Client: The target is a four-helix bundle protein from a Gemmatimonadaceae bacterium, possibly a single domain of it.

Target sequence: MHHYQQLDIWRRGLTLSAELHRHARSVRPAWSDRSLLDQITRAATSVPANVAEGALRGTNREFARFLSIAMASAAELHSLLILAGECGLLEVEQAERWCDEAVALRRMAAGLRARANGDRQWRNKQ

Starting nanobody: QVQLQESGGGLVQPGGSLRLSCAASGSISSIIAEGWYRQAPGKQREPVAISLLGILLLYAEPVKGRFTISRDNAQNKVYLQMNSLKPEDTAVYYCWLFLEGSTSLSWGQGTQVTVSS

The two are predicted to dock like this:
Amino acid sequence: MHHYQQLDIWRRGLTLSAELHRHARSVRPAWSDRSLLDQITRAATSVPANVAEGALRGTNREFARFLSIAMASAAELHSLLILAGECGLLEVEQAERWCDEAVALRRMAAGLRARANGDRQWRNKQ
Amino acid sequence: QVQLQESGGGLVQPGGSLRLSCAASGSISSIIAEGWYRQAPGKQREPVAISLLGILLLYAEPVKGRFTISRDNAQNKVYLQMNSLKPEDTAVYYCWLFLEGSTSLSWGQGTQVTVSS
Repeated sequence: MHHYQQLDIWRRGLTLSAELHRHARSVRPAWSDRSLLDQITRAATSVPANVAEGALRGTNREFARFLSIAMASAAELHSLLILAGECGLLEVEQAERWCDEAVALRRMAAGLRARANGDRQWRNKQ
Repeated sequence: QVQLQESGGGLVQPGGSLRLSCAASGSISSIIAEGWYRQAPGKQREPVAISLLGILLLYAEPVKGRFTISRDNAQNKVYLQMNSLKPEDTAVYYCWLFLEGSTSLSWGQGTQVTVSS
């Protein structure tokens, strides 16, 4: 069963999403800052959601396509977390931890996408 | 450790409905994801429905609009409501949970669903 390898990005993305959703519920930000927190939680949840959507589609081509979306969502999350830290919406140490995780998710998505594309490239050369 | 037991399977006519239940027992932390897989005879196990954080629900294309996943946190139960059943839905259905702090999914033993005239 492929669950454990593919589940590392899914499990960690989901755990980060849960943490960010809990944080967003625990604060009472100004109106403009609420929009940024909503974007952060949406980008975070998009990572495991697109991994799951790709798995539901059943082909390497579709899986690679959804991994590209997950990778972009992780990059967006990373940029938004940097901004939130600079705006003082997040404690510095927590922002750095969440940024490190977003970078790790992006790298995992890229690696998994490369494997899915490698299988496709191999078939195309034949 | 967490143990899962599915129930609610059985024989049903095409067009009918079934509600599968998955009861969790043992040391249960917060459920952060849950879902259902199915395996038809001679086929590989396939995902059916996935719930993330209880707020994002994803369904395999053949079941969209017919199946609904839900959760009762007070009873630690996960449900799959299956409507407009088709012979192609005949399979053993397995539930799974992902618990906060866990390193792997917890899986049930499966329940048979048979859709036949």

Where is the site?

Consultant: On the target's helices, around W10 and L14, with A49 and L56 to one side and R22 at the edge. Numbering runs sequentially along each chain. All structures and binding outcomes here are computed estimates, not measurements. The best design so far is the parent sequence for each mutant.

Client: What does F98Y/E100Q/L105V do in CDR3?

Consultant: Predicted binding is about unchanged, so the parent sequence stays. Y98 covers target W10, R11 and L14, as phenylalanine does. Q100 trades a salt bridge with target R22 for a hydrogen bond, and V105 meets target Q5 instead of grazing W10.

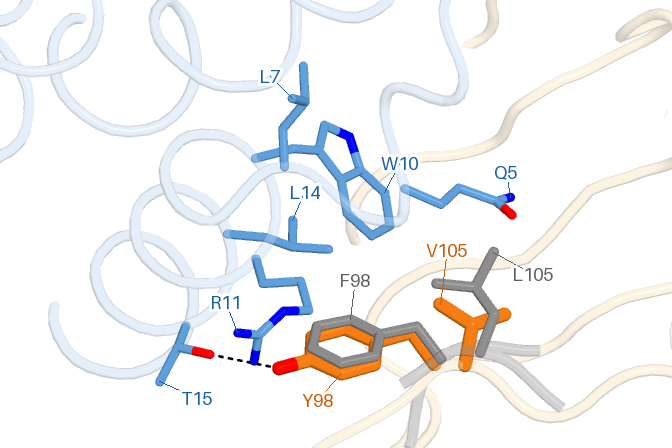
F98Y and L105V near target Q5, W10, R11 and L14, with old side chains gray, new ones orange and target residues blue. Dashes in these pictures mark polar contacts in a single prediction; the discussion ignores those that don't recur across predictions.

Client: And I32L/S102A?

Consultant: Predicted affinity rises, making this the parent sequence. CDR1 residue 32 moves from target L14 to A18, and binder L105 settles against target W10. Residue 102 has no lasting contact either way. Better nonpolar packing may help, but neither substitution is tested alone.

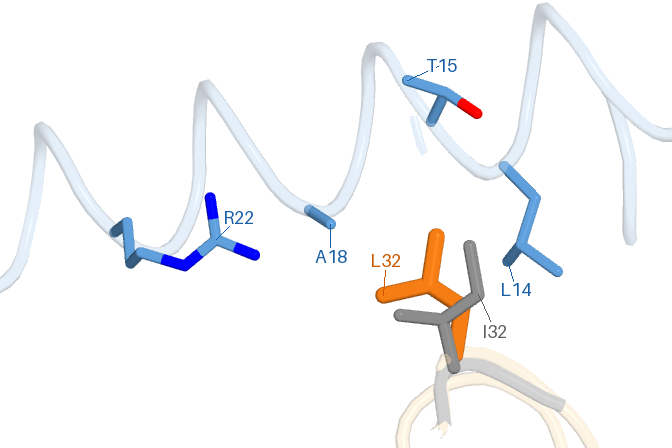
I32L near target L14, T15, A18 and R22.

Client: What about F98L alone?

Consultant: It is predicted to be advantageous and is carried forward. Leucine keeps target W10 and R11 but gives up L14. Since it touches less, I infer that a smaller, flexible hydrocarbon fits better than the ring.

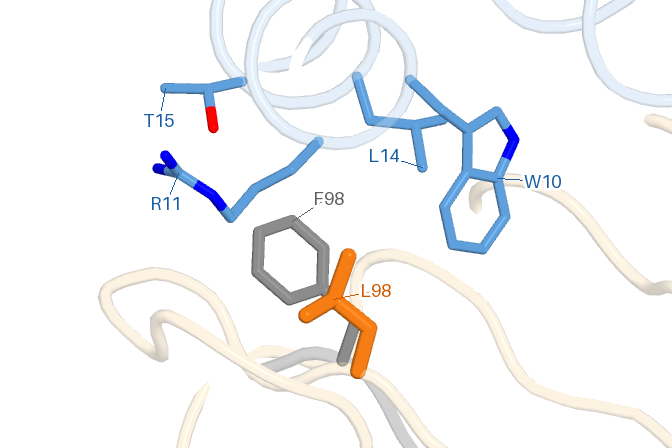
F98L beside target W10, R11 and L14.

Client: And L98K at that same position?

Consultant: Predicted binding is far weaker, so leucine stays. Lysine also lies against target W10 and R11, but binder L58 loses target A52 and L56. A positive charge is probably costly in a partly buried spot beside arginine.

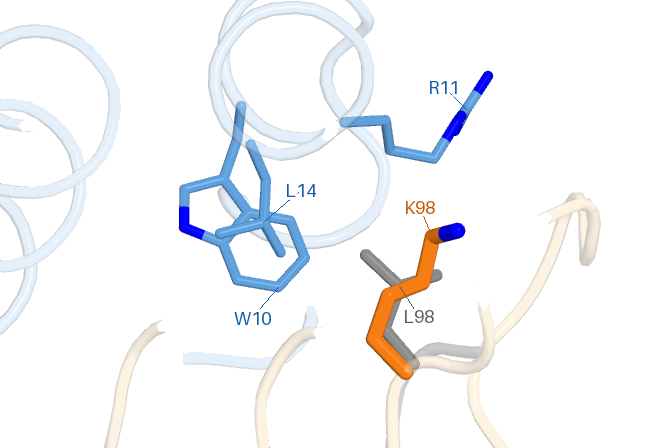
L98K beside target W10, R11 and L14.

Client: How does L56V/T103R fare?

Consultant: Predicted affinity falls sharply, and the pair is dropped. In the parent sequence, CDR2's L56 rests on target T45, while T103 skims target L7 and R11. The mutant has no reliably modelled placement, so contacts cannot explain the loss.

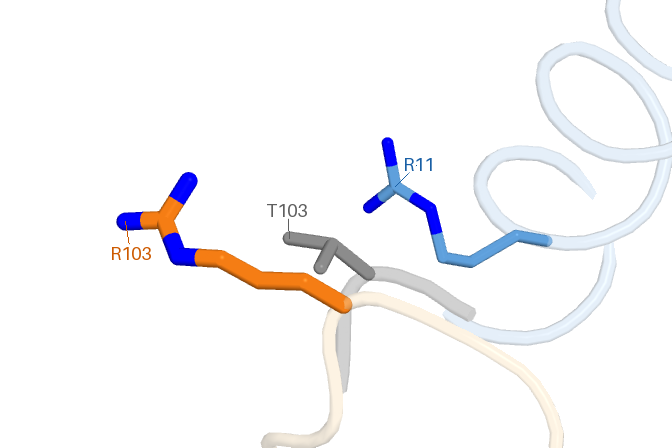
T103R, overlaid on the parent's pose, near target R11.

Client: What happens with L53I/I55G in CDR2?

Consultant: It is predicted to be very damaging and is discarded. L53 spans target L14, S17 and A18, whereas isoleucine reaches only A18. Glycine removes a faint contact with target H21. Although binder L58 gains target A49, thinner packing or a looser loop may outweigh that.

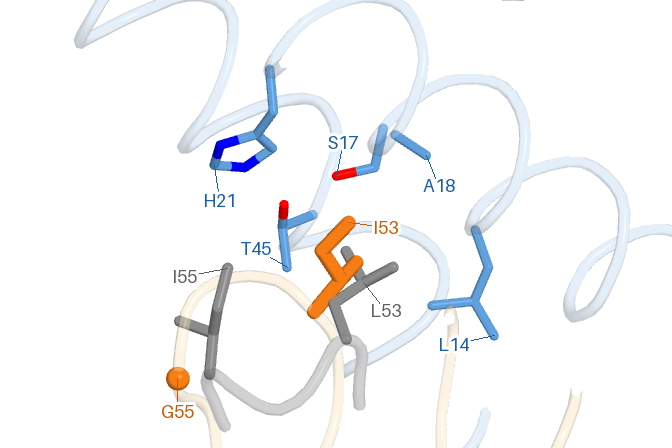
L53I and I55G near target L14, S17, A18 and H21.

Client: And L57Q/T103R/L105D?

Consultant: Predicted binding is stronger, and all three enter the parent sequence. Residue 105 leaves target W10; as aspartate it hydrogen-bonds to H3 and rests on L7. Binder Y37 and W96 also bond to H3, while binder I50 replaces A33 against W10. Q57 makes no stable contact, and R103 only brushes target R11. The polar network around H3 is a plausible cause, though not an isolated one.

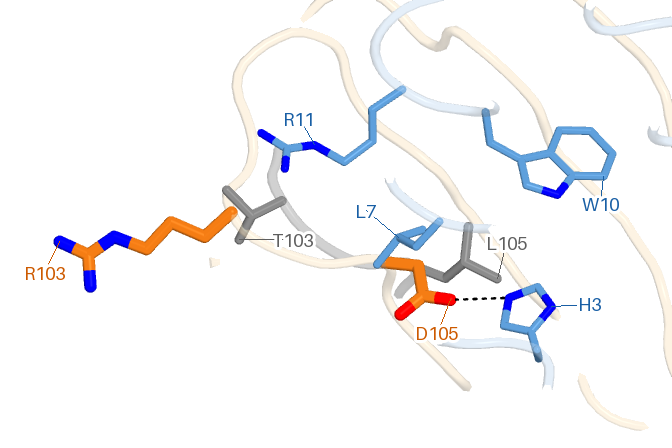
L105D and T103R near target H3, L7, W10 and R11.

Client: What does L98H give?

Consultant: Predicted affinity falls, so L98 remains. Histidine touches target W10, R11 and L14, where leucine now touches just W10. However, binder Y37 and W96 lose their hydrogen bonds to target H3, and binder I50 loses W10. The polar ring seems to unsettle the surrounding fit.

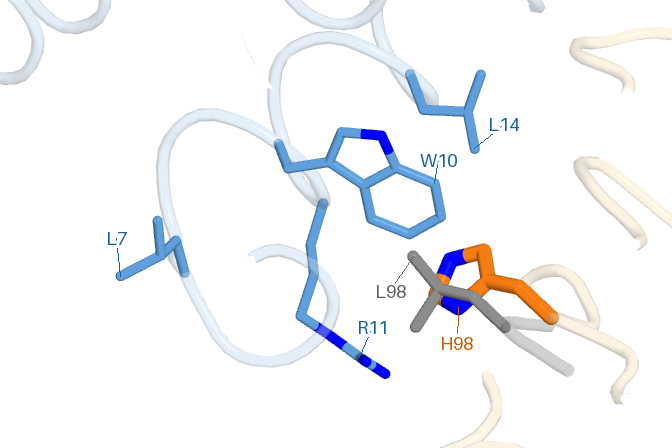
L98H among target L7, W10, R11 and L14.

Client: How about L32F/L52F/E100K?

Consultant: Predicted binding is much weaker, leaving the parent sequence in place. There, L32 touches target L14, CDR2's L52 sits among target W10, L14 and A49, and E100 pairs with target R22. The mutant's pose is too uncertain to interpret, but crowding by the rings and repulsion between lysine and R22 are both possible.

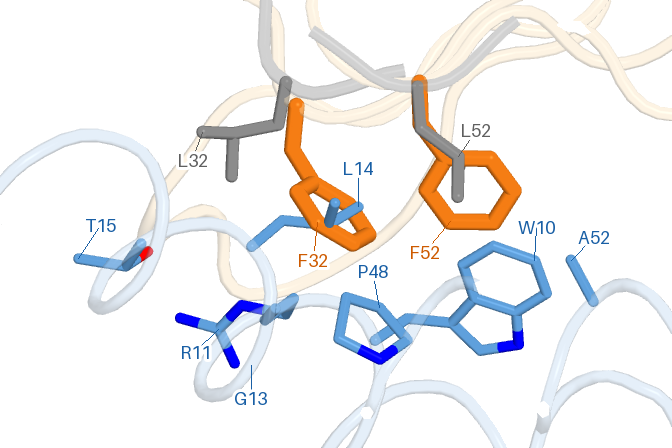
L52F and L32F, overlaid on the parent's pose, near target W10, L14 and P48.

Client: And L58S, in CDR2?

Consultant: This substitution is predicted to be damaging and is not kept. Serine exchanges packing on target A52 for a hydrogen bond to E53. Some contacts form elsewhere, but binder L52 loses target W10 and binder Y37 loses its bond to H3. An exposed hydrogen bond may be poor compensation for nonpolar cover.

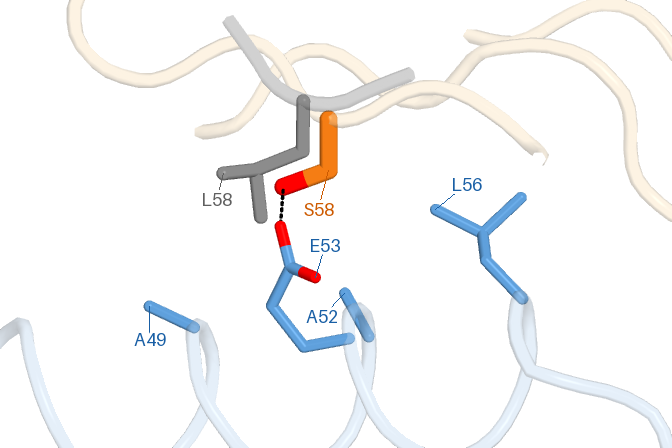
L58S beside target A49, A52, E53 and L56.

Client: What follows from L52Y/I55V?

Consultant: Predicted affinity falls steeply, so neither is adopted. L52 fills the space by target W10, L14 and A49, while I55 merely grazes H21. No dependable pose emerges for the mutant. Both mutants with a ring at 52 behave this way, suggesting limited room, though each carries other substitutions.

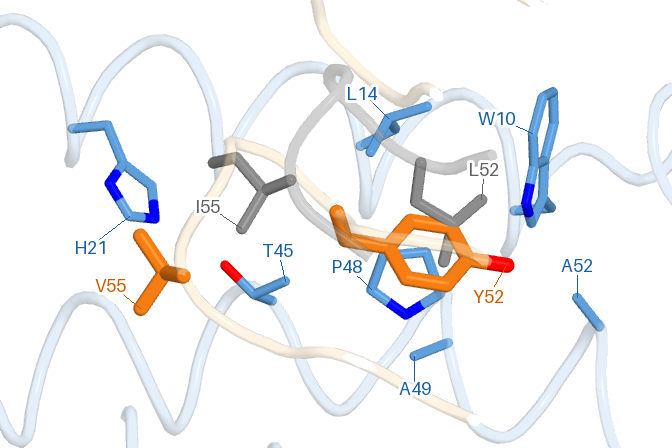
L52Y and I55V near target W10, L14, H21 and A49.

Client: And L32F/L58Q?

Consultant: Predicted binding is far weaker, and the parent sequence stands. F32 adds target T15 to L14, and Q58 leaves target A52 for A49, hydrogen-bonding to its backbone. The nanobody shifts, pulling binder I50 off target W10 and L56. Either the added bulk or the polarity could be responsible.

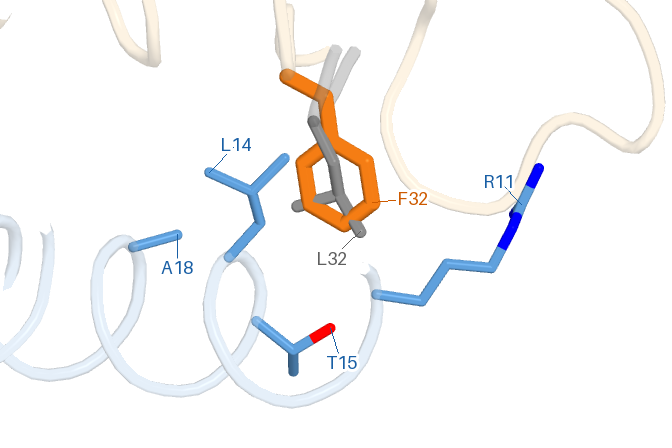
L32F near target R11, L14, T15 and A18.

Client: What about R103K/D105E?

Consultant: Predicted affinity falls, so both are set aside. E105 retains target H3 and L7, K103 loses the light touch on target R11, and binder L52 slips off W10. Charge is conserved, so length or shape may matter, but the contacts give little explanation.

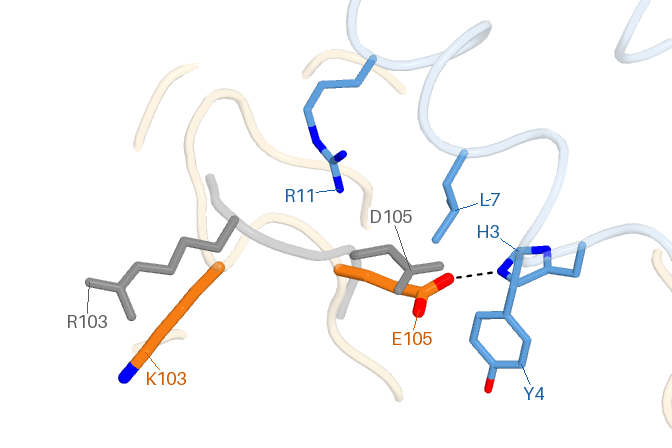
D105E and R103K near target H3, L7 and R11.

Client: How does I55F/S104T/D105F do?

Consultant: Predicted binding is weaker, and the parent sequence is retained. F55 gains packing on target H21 and T45, while T104 loses a marginal contact with L7. F105 lies on target L7 and W10 but cannot hydrogen-bond to H3, which binder W96 and W107 also release. The extra nonpolar contact apparently fails to replace that network.

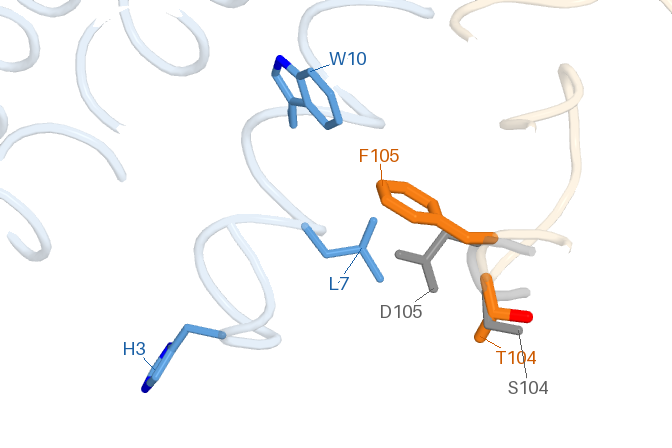
D105F and S104T near target H3, L7 and W10.

Client: And L52I/L98I?

Consultant: The pair is predicted to be advantageous and becomes the parent sequence. I52 keeps target W10 and L14, swapping A49 for P48. Residue 98 moves from W10 to L14, which binder A33 also gains, though binder Y37 loses its bond to target H3. Isoleucine's different branching may fit more snugly around L14; the two contributions cannot be separated.

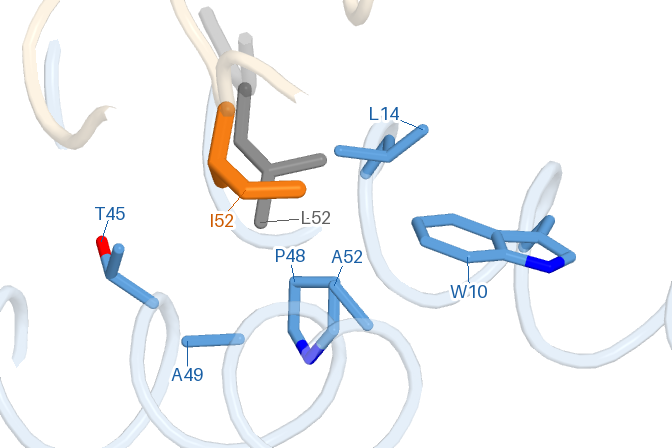
L52I near target W10, L14, P48 and A49.

Client: Which design is best overall?

Consultant: That one, carrying I32L/L52I/L57Q/L98I/S102A/T103R/L105D. Its predicted binding is far stronger than the starting nanobody's, and its interface is modelled with confidence.

Final sequence: QVQLQESGGGLVQPGGSLRLSCAASGSISSILAEGWYRQAPGKQREPVAISILGILQLYAEPVKGRFTISRDNAQNKVYLQMNSLKPEDTAVYYCWLILEGARSDSWGQGTQVTVSS

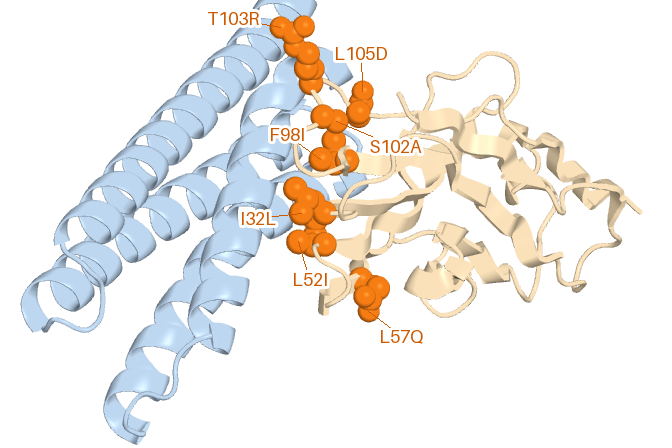
The final complex, target pale blue and binder pale orange, with side chains that differ from the start as orange spheres.

Client: What does this target want from a binder?

Consultant: The predictions favor medium-sized aliphatic side chains at binder positions 32, 50, 52 and 98, with W96 alongside, covering target W10 and L14. They favor leucine at 53 against target S17 and A18, and at 58 near A49 and A52. Polar groups suit the edges: binder D105 and W96 hydrogen-bond to target H3, and E100 pairs with R22, although a mutant with glutamine there is tolerated.

They disfavor lysine or histidine at 98 and serine at 58. Rings at 32 or 52, and losing aspartate at 105, also look unfavorable, though that evidence comes only from combined substitutions.